Scientist: The binder covers a mostly helical, largely hydrophobic surface of a DUF2785 domain-containing protein from Leuconostoc mesenteroides.

The target is: MDNKNDKLSIFTRSFTALFLASLSYRHNNHSFLSQSQQRQIIEQSIDYIQNEHDFRGLTNDGWAHGIAHIADLLDEVVDFTTFTHNDSILVINAIKNILHNSFLFTADEPGRMVIPVLHLINKNIISDDELNNWITLLNDLKVYNFNAYSNVSLFMIKLQAHLLIAYPGFE

The starting minibinder, with 65 residues, is: RKRVIRYFRILTLQMFEEFEEEYRENGGDPSDPQYQKLRALLETFASASRGRGSKEELEAILRSD

Predicted starting complex, target first:
Amino acid sequence: MDNKNDKLSIFTRSFTALFLASLSYRHNNHSFLSQSQQRQIIEQSIDYIQNEHDFRGLTNDGWAHGIAHIADLLDEVVDFTTFTHNDSILVINAIKNILHNSFLFTADEPGRMVIPVLHLINKNIISDDELNNWITLLNDLKVYNFNAYSNVSLFMIKLQAHLLIAYPGFE
Amino acid sequence: RKRVIRYFRILTLQMFEEFEEEYRENGGDPSDPQYQKLRALLETFASASRGRGSKEELEAILRSD
């Protein structure tokens, strides 16, 4: 049962993610956040993506844009000097769980989530073995579910397209 | 990173085959617009993966909704 407080919460969380993404972007261009402030933003970002259950992009009250905003935020926090390997593992596992959800994404949310993952791959913070294990689990859909297949397939196609453009000459 | 890229490609193509089979076996409507959109993207990716694709095909994938 959906209620007005839950809907207001999704807009508040999405707006908070947008603000934090803008703040993090400014920090990455001209450092001003303390290490404690960086950790606080990282932990809130991970908590948000791990615990968000309302993935509506469009509501009767307008666009929430939650996945897009958290993807932008994650793409910035990856560059914080306090961002750790454990944080990266938490991020990719949270993304996997969202893609496996029964919710069908229709506004390119899987494509938006590729961006912070590609950023992590390019930083080499995650080992090749860890990446291969993670992608194996991402593609392991044990029960038929069209929405999960669609979400994962769109993510994989866009991730692979980015990689093939970035690393030409690999087959 | 070369082995990672190859592994991801193999898994993507395997998922495409499994998806087509599972969709048919579960009575999926081949005219469903969401299914047709996904199938078209997967076919474009398969073409690009076989070395006949171009940067333009890869960029088209990235621009798609």
């Amino acid at each position: 049962m959906d209620n007005k407080n839950d809907k207001l919460s999704i807009f508040t969380r999405s707006f908070t993610a947008l603000f934090l993404a803008s703040l993090s972007y400014r920090h990455n261009n001209h450092s001003f956040l303390s290490q404690s402030q960086q950790r606080q933003i990282i932990e809130q970002s991970i908590d948000y993506i791990q615990n968000e259950h309302d993935f509506r992009g469009l509501t009767n009250d307008g666009w929430a844009h939650g996945i897009a905003h958290i993807a932008d935020l994650l793409d910035e926090v990856v560059d914080f000097t306090t961002f750790t390997h454990n944080d990266s593992i938490l991020v990719i596992n949270a993304i996997k769980n969202i893609l496996h959800n029964s919710f069908l994404f229709t506004a390119d949310e899987p494509g938006r989530m590729v961006i912070p993952v590609l950023h992590l791959i390019n930083k080499n913070i995650i080992s090749d073995d860890e990446l291969n294990n993670w992608i194996t689990l991402l593609n392991d859909l044990k029960v038929y579910n069209f929405n999960a297949y669609s979400n994962v397939s769109l993510f994989m196609i866009k991730l692979q397209a980015h990689l093939l453009i970035a690393y030409p000459g690999f087959e | 990173r070369k082995r990672v890229i190859r592994y991801f490609r193999i898994l993507t193509l395997q998922m495409f085959e499994e998806f087509e089979e599972e969709y048919r076996e579960n009575g999926g409507d081949p005219s469903d617009p969401q299914y047709q959109k996904l199938r078209a993207l997967l076919e474009t990716f398969a073409s690009a993966s076989r070395g006949r694709g171009s940067k333009e095909e890869l960029e088209a994938i990235l621009r798609s909704d």

How do they meet?

Colleague: The binder's first helix runs from D128 past I135 to F146, while its second and third cover the stretch around I157 and A161. Residues numbered above 100 are the target's; the rest are the binder's. All structures and effects here come from prediction, not measurement, and real binding may differ.

Scientist: What do M to S at position 15 and F to W at 45 do to the strength of the complex?

Colleague: They weaken it greatly, by prediction. M15 lies against Y149 and V152, and F45 against I157 and Q160. The variant has no reliable pose, so contacts cannot say why.

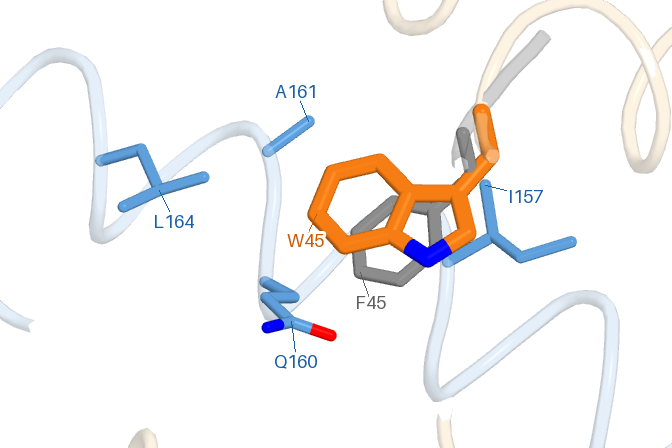
F to W at position 45 near I157 and Q160, with the old side chain gray, the new one orange and target residues blue. Here and below, any dashes link polar atoms that lie close in one sampled model; the text goes by what most predictions agree on, which may be fewer bonds.

Scientist: Should R to T at position 1, I to N at 5, F to L at 19 and E to V at 22 go into affinity maturation?

Colleague: No; predicted binding falls sharply. T1 loses the salt bridge to D128, polar N5 leaves L163, and L19 no longer reaches F146. Any of these could matter.

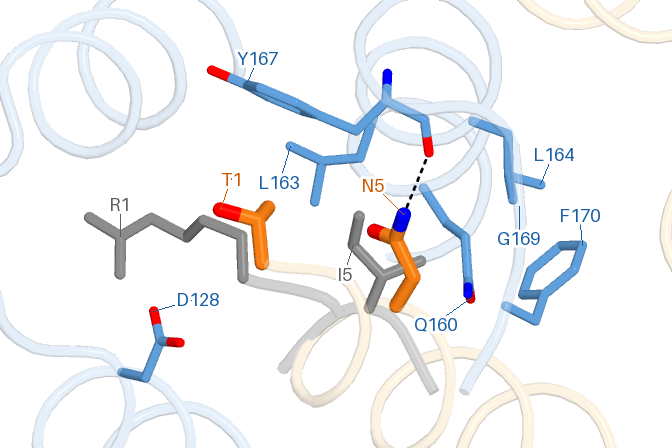
I to N at position 5 and R to T at 1, near D128, L163 and Y167.

Scientist: Is F to L at position 8 with Q to F at 34 an upgrade or a downgrade?

Colleague: A large predicted downgrade. L8 trades L131 and L163 for M156 and Q160, while F34 keeps its neighbors and adds S150. Those contacts don't explain the drop.

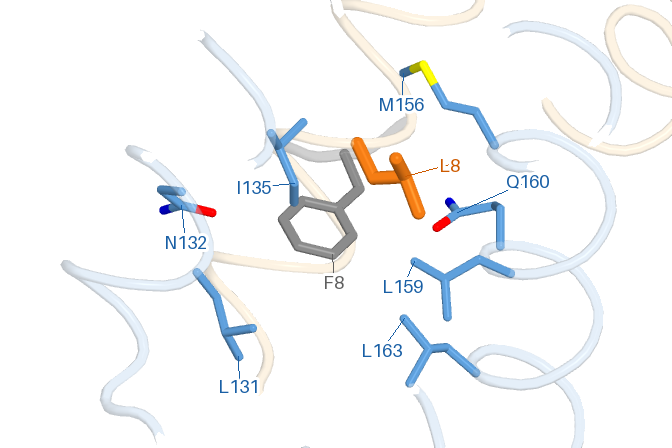
F to L at position 8, near I135, M156 and L159.

Scientist: How do R to K at position 1, F to L at 8, A to S at 40 and F to L at 45 affect the complex?

Colleague: They strengthen it greatly in the model, making this the baseline. K1 keeps a hydrogen bond to N124, S40 stays off the interface, and L45 retains I157 and Q160. L8 sits as in the previous step, so it probably wasn't the trouble there. Smaller hydrophobic side chains may let the helices settle better, but no substitution is isolated.

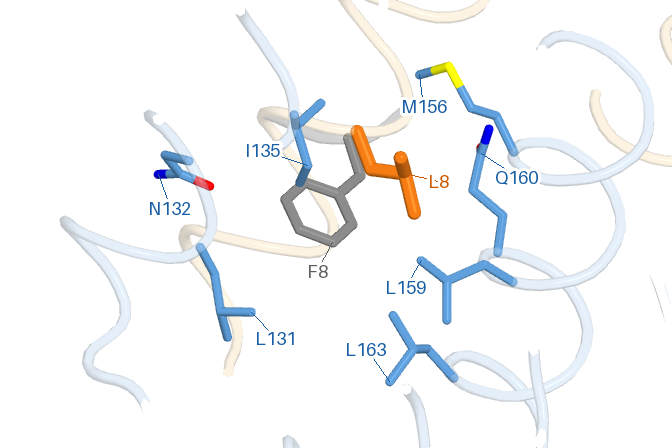
F to L at position 8, among L131, I135, M156 and Q160.

Scientist: Do L to Q at position 11 and I to Y at 61 belong in affinity maturation?

Colleague: No; they are expected to undermine binding. Q11 stays on I135 and adds hydrogen bonds to N139, but Y61 loses A161, and the binder's tail loses its backbone hydrogen bonds to K158. The ring may fit poorly there.

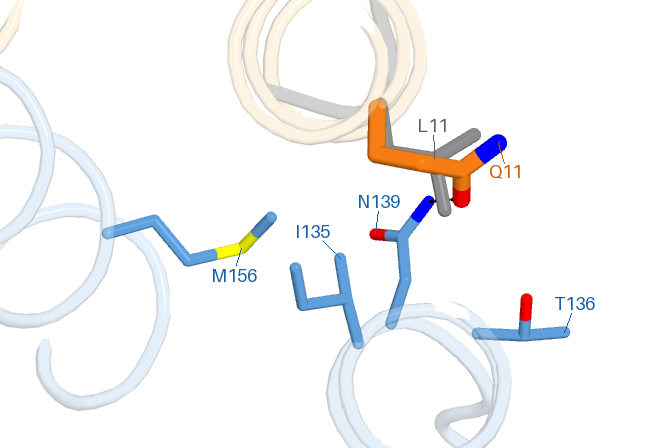
L to Q at position 11, near I135 and N139.

Scientist: Upgrade or downgrade: L to N at position 11, E to P at 22, L to F at 38 and D to E at 65?

Colleague: A predicted downgrade. N11 gains hydrogen bonds to N139, F38 keeps leucine's partners, and E65 meets the like-charged D108. P22 nearly loses Y144 and, lacking a backbone NH, may disturb the first helix.

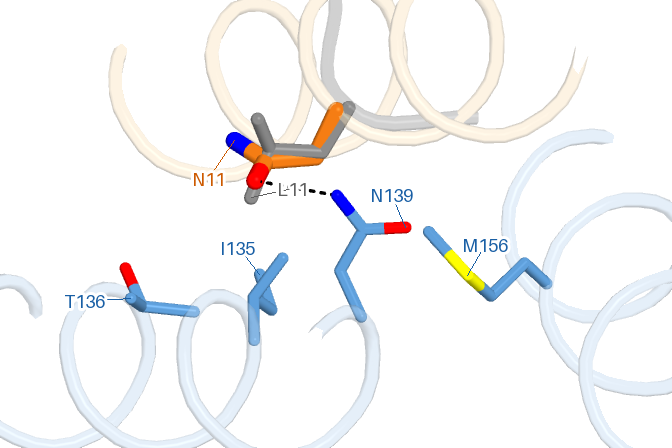
N replacing L at position 11, beside I135 and N139.

Scientist: What do T to I at position 12 and L to I at 62 do to the complex?

Colleague: They strengthen it, by prediction, and join the baseline. I12 gives up threonine's hydrogen bond to Q160 but lies against M156, I157 and Q160, plausibly suiting that greasy patch. I62 keeps A161, H162 and the backbone bond to K158, while I61 gains contact with K158.

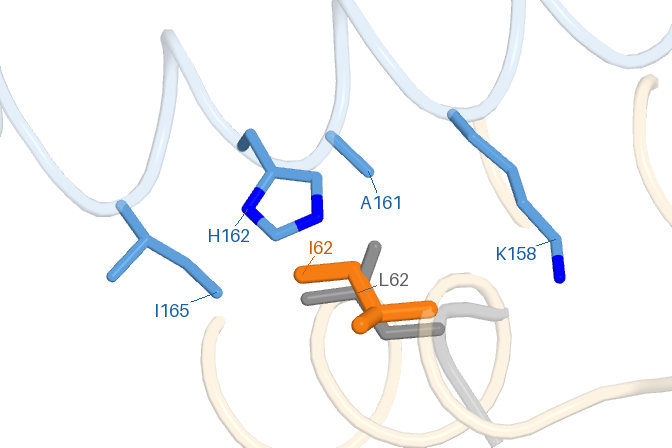
L to I at position 62, near K158, A161 and H162.

Scientist: Would you carry forward K to R at position 1, Y to N at 7, I to L at 62 and D to T at 65?

Colleague: No; modelled binding declines. R1 adds hydrogen bonds and T65 removes a negative charge near D108. But short N7 loses I135 and T136, and with L62 back, I61 leaves K158. Those losses may outweigh the gains.

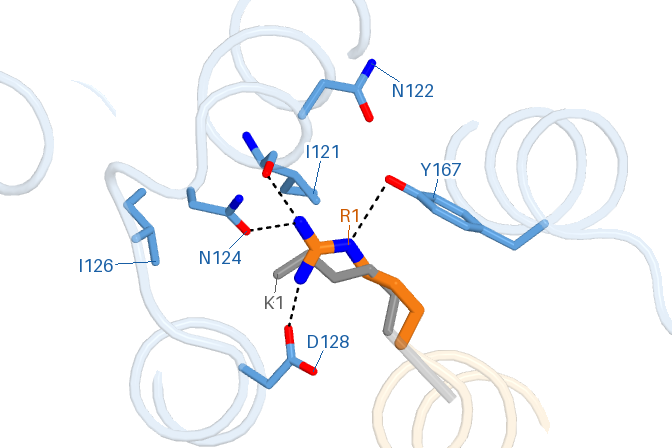
K to R at position 1, near I121, N124 and D128.

Scientist: Is V to S at position 4 with S to E at 49 a step up or down?

Colleague: A long step down, in the prediction. V4 rests on D128 and L131, whereas S4 only grazes D128, and K1 loses its salt bridge. E49 gains a hydrogen bond to Q160, though placing a charge against hydrophobic L164 may be costly.

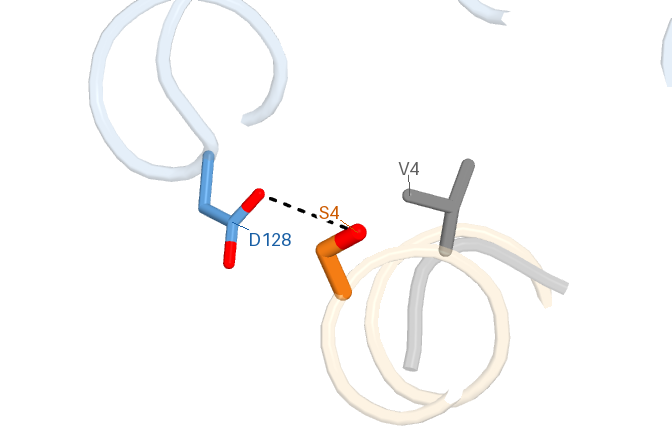
V to S at position 4 near D128, with the old binder laid onto the new pose.

Scientist: How does the complex respond to R to E at position 3, Y to H at 7, L to T at 11 and M to S at 15?

Colleague: Nothing notable is predicted, and the baseline stays. E3 loses the salt bridge to D129, but H7 preserves tyrosine's contacts, including the hydrogen bond to T136. T11 adds M156, and S15 trades methionine's packing for a hydrogen bond to N139. So serine at 15 can be tolerated.

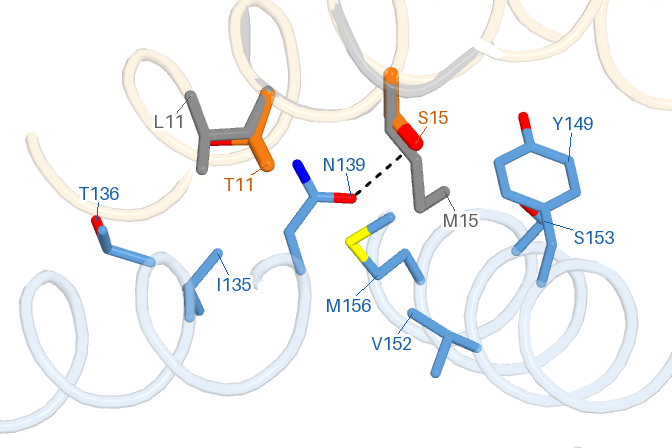
M to S at position 15 and L to T at 11, near I135, N139 and M156.

Scientist: Should M to S at position 15, L to Q at 38, S to Y at 49 and I to G at 62 go forward?

Colleague: No; expected binding drops steeply. S15 and Y49 gain hydrogen bonds to S153 and Q160, respectively, but Q38 leaves L154, and G62 has no side chain to cover A161 and H162. Since S15 is tolerated elsewhere, I suspect the other substitutions.

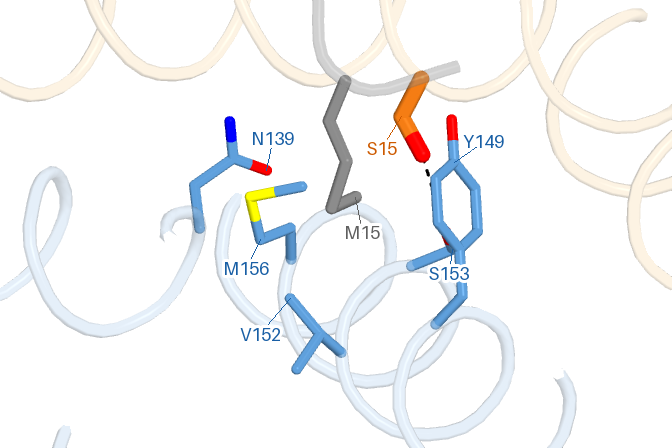
M to S at position 15, near Y149, S153 and M156.

Scientist: Is V to Y at position 4 with Y to I at 23 an upgrade or a downgrade?

Colleague: Neither; a predicted sideways move, and not kept. Y4 additionally reaches I121 and L163, but K1 loses its hold on I121, N124 and D128, perhaps cancelling the gain. I23 still meets F146.

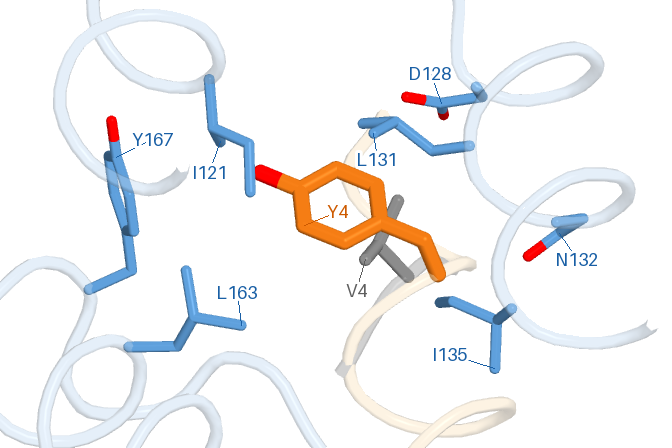
V to Y at position 4, near I121, L131 and L163.

Scientist: What do Y to F at position 7 and L to I at 38 do to binding strength?

Colleague: They weaken it greatly in the model. F7, without a hydroxyl, loses the hydrogen bond to T136 and also leaves I135. I38 shifts from L154 toward F146 and Y149. Both substitutions look conservative, yet each may remove an anchor.

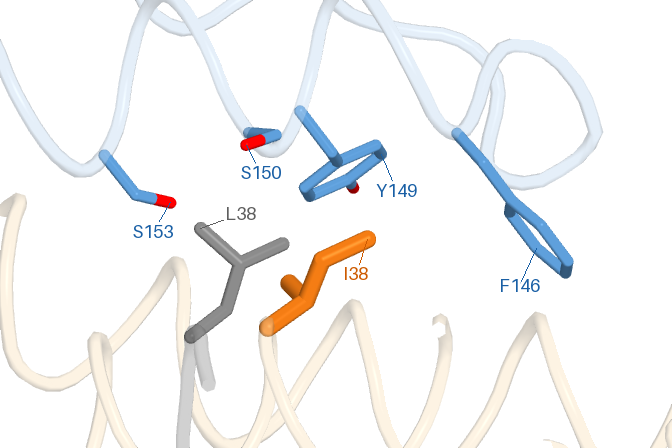
L to I at position 38 near F146, Y149 and S150, with the old binder laid onto the new pose.

Scientist: Are V to L at position 4 and L to F at 45 worth including in affinity maturation?

Colleague: No; predicted binding suffers. L4 reaches more hydrophobic residues, but K1 loses its salt bridge, and M15 leaves N139 and V152. F45 adds bulk without new partners. Because even tyrosine is tolerated at 4, I lean toward F45 as the cause.

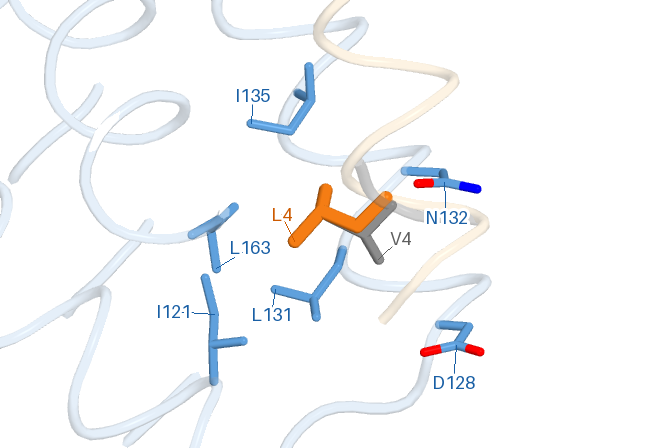
V to L at position 4, near I121, L131 and I135.

Scientist: Where does L to S at position 8 with I to L at 62 leave us?

Colleague: With a predicted downgrade. S8 forms a hydrogen bond to Q160 but abandons I135, M156 and L159, probably leaving that hydrophobic pocket unfilled. L62 touches K158 while I61 again loses it, so both substitutions may contribute.

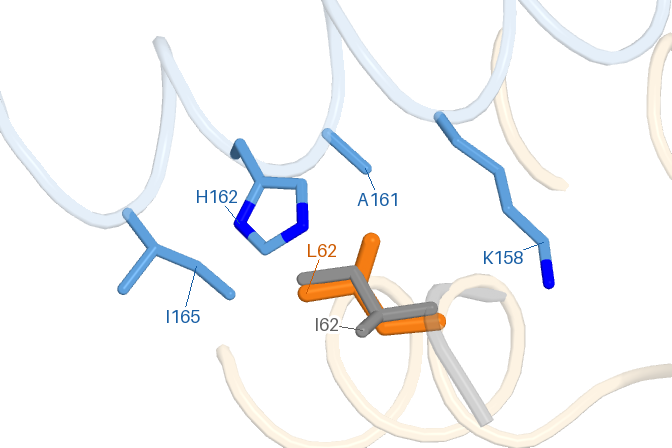
I to L at position 62, near K158, A161 and H162.

Scientist: How do K to R at position 1 and E to R at 18 change the complex's strength?

Colleague: Not notably, by prediction, so the baseline stands. R1 keeps lysine's contacts and adds a hydrogen bond to the I121 backbone. R18 bonds to Y149, which E18 only brushes. Such bonds may gain little when water competes for them.

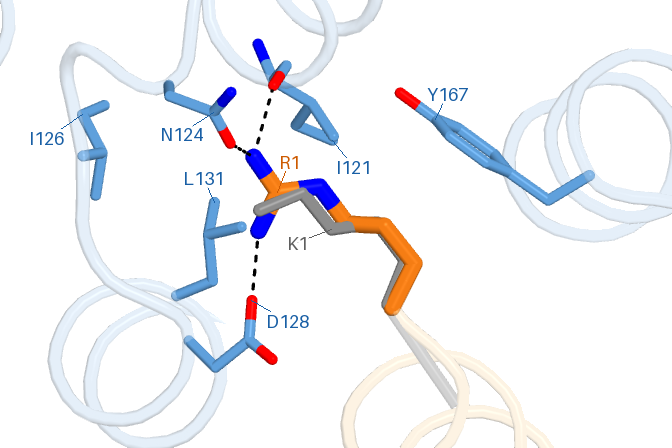
K to R at position 1, beside I121, D128 and Y167.

Scientist: Should K to R at position 1 with L to T at 11 go into affinity maturation?

Colleague: Optional; predicted binding is essentially unchanged, and they aren't adopted. R1 keeps the D128 salt bridge and also bonds to the I121 and I126 backbones. T11 retains I135 and N139 and adds M156, so both look like adequate stand-ins.

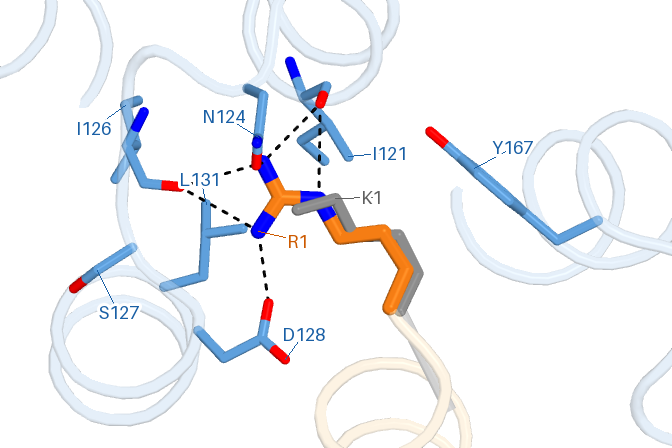
K to R at position 1, near I121, I126 and D128.

Scientist: Which design is best overall?

Colleague: The baseline from step seven, predicted to bind far better than the start. It carries K1, L8, I12, S40, L45 and I62.

Its sequence is: KKRVIRYLRILILQMFEEFEEEYRENGGDPSDPQYQKLRSLLETLASASRGRGSKEELEAIIRSD

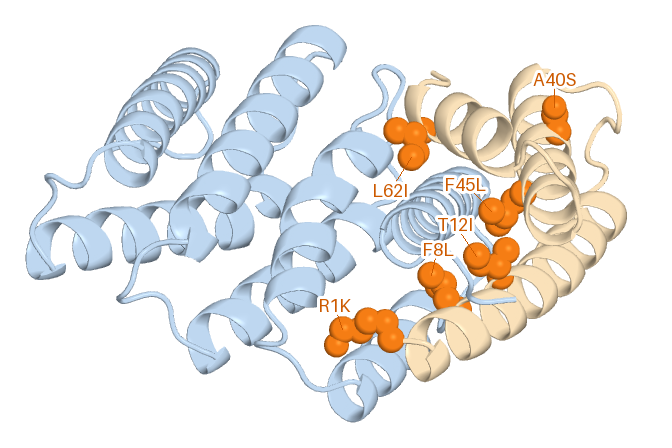
The whole final complex, with the target pale blue, the binder pale orange and side chains that differ from the start as orange spheres.

Scientist: What does this target want from a binder?

Colleague: The predictions favor medium-sized hydrophobic side chains at the center: L8 and I12 around M156, L38 on L154, L45 on I157, and I61 and I62 around A161. At the edges, they favor K or R at 1 by D128, V or Y at 4 over L131, a hydrogen-bonding ring at 7 for T136, and retaining I5 on L163 and F19 on F146. Position 11 accepts L or T, and 15 can accept serine.

Because substitutions come in groups, these are inferences. The predictions argue against aromatic bulk at 45 or 61, proline in the first helix, replacing L38, and giving up hydrophobic packing at 4, 8 or 62 for small polar residues or glycine.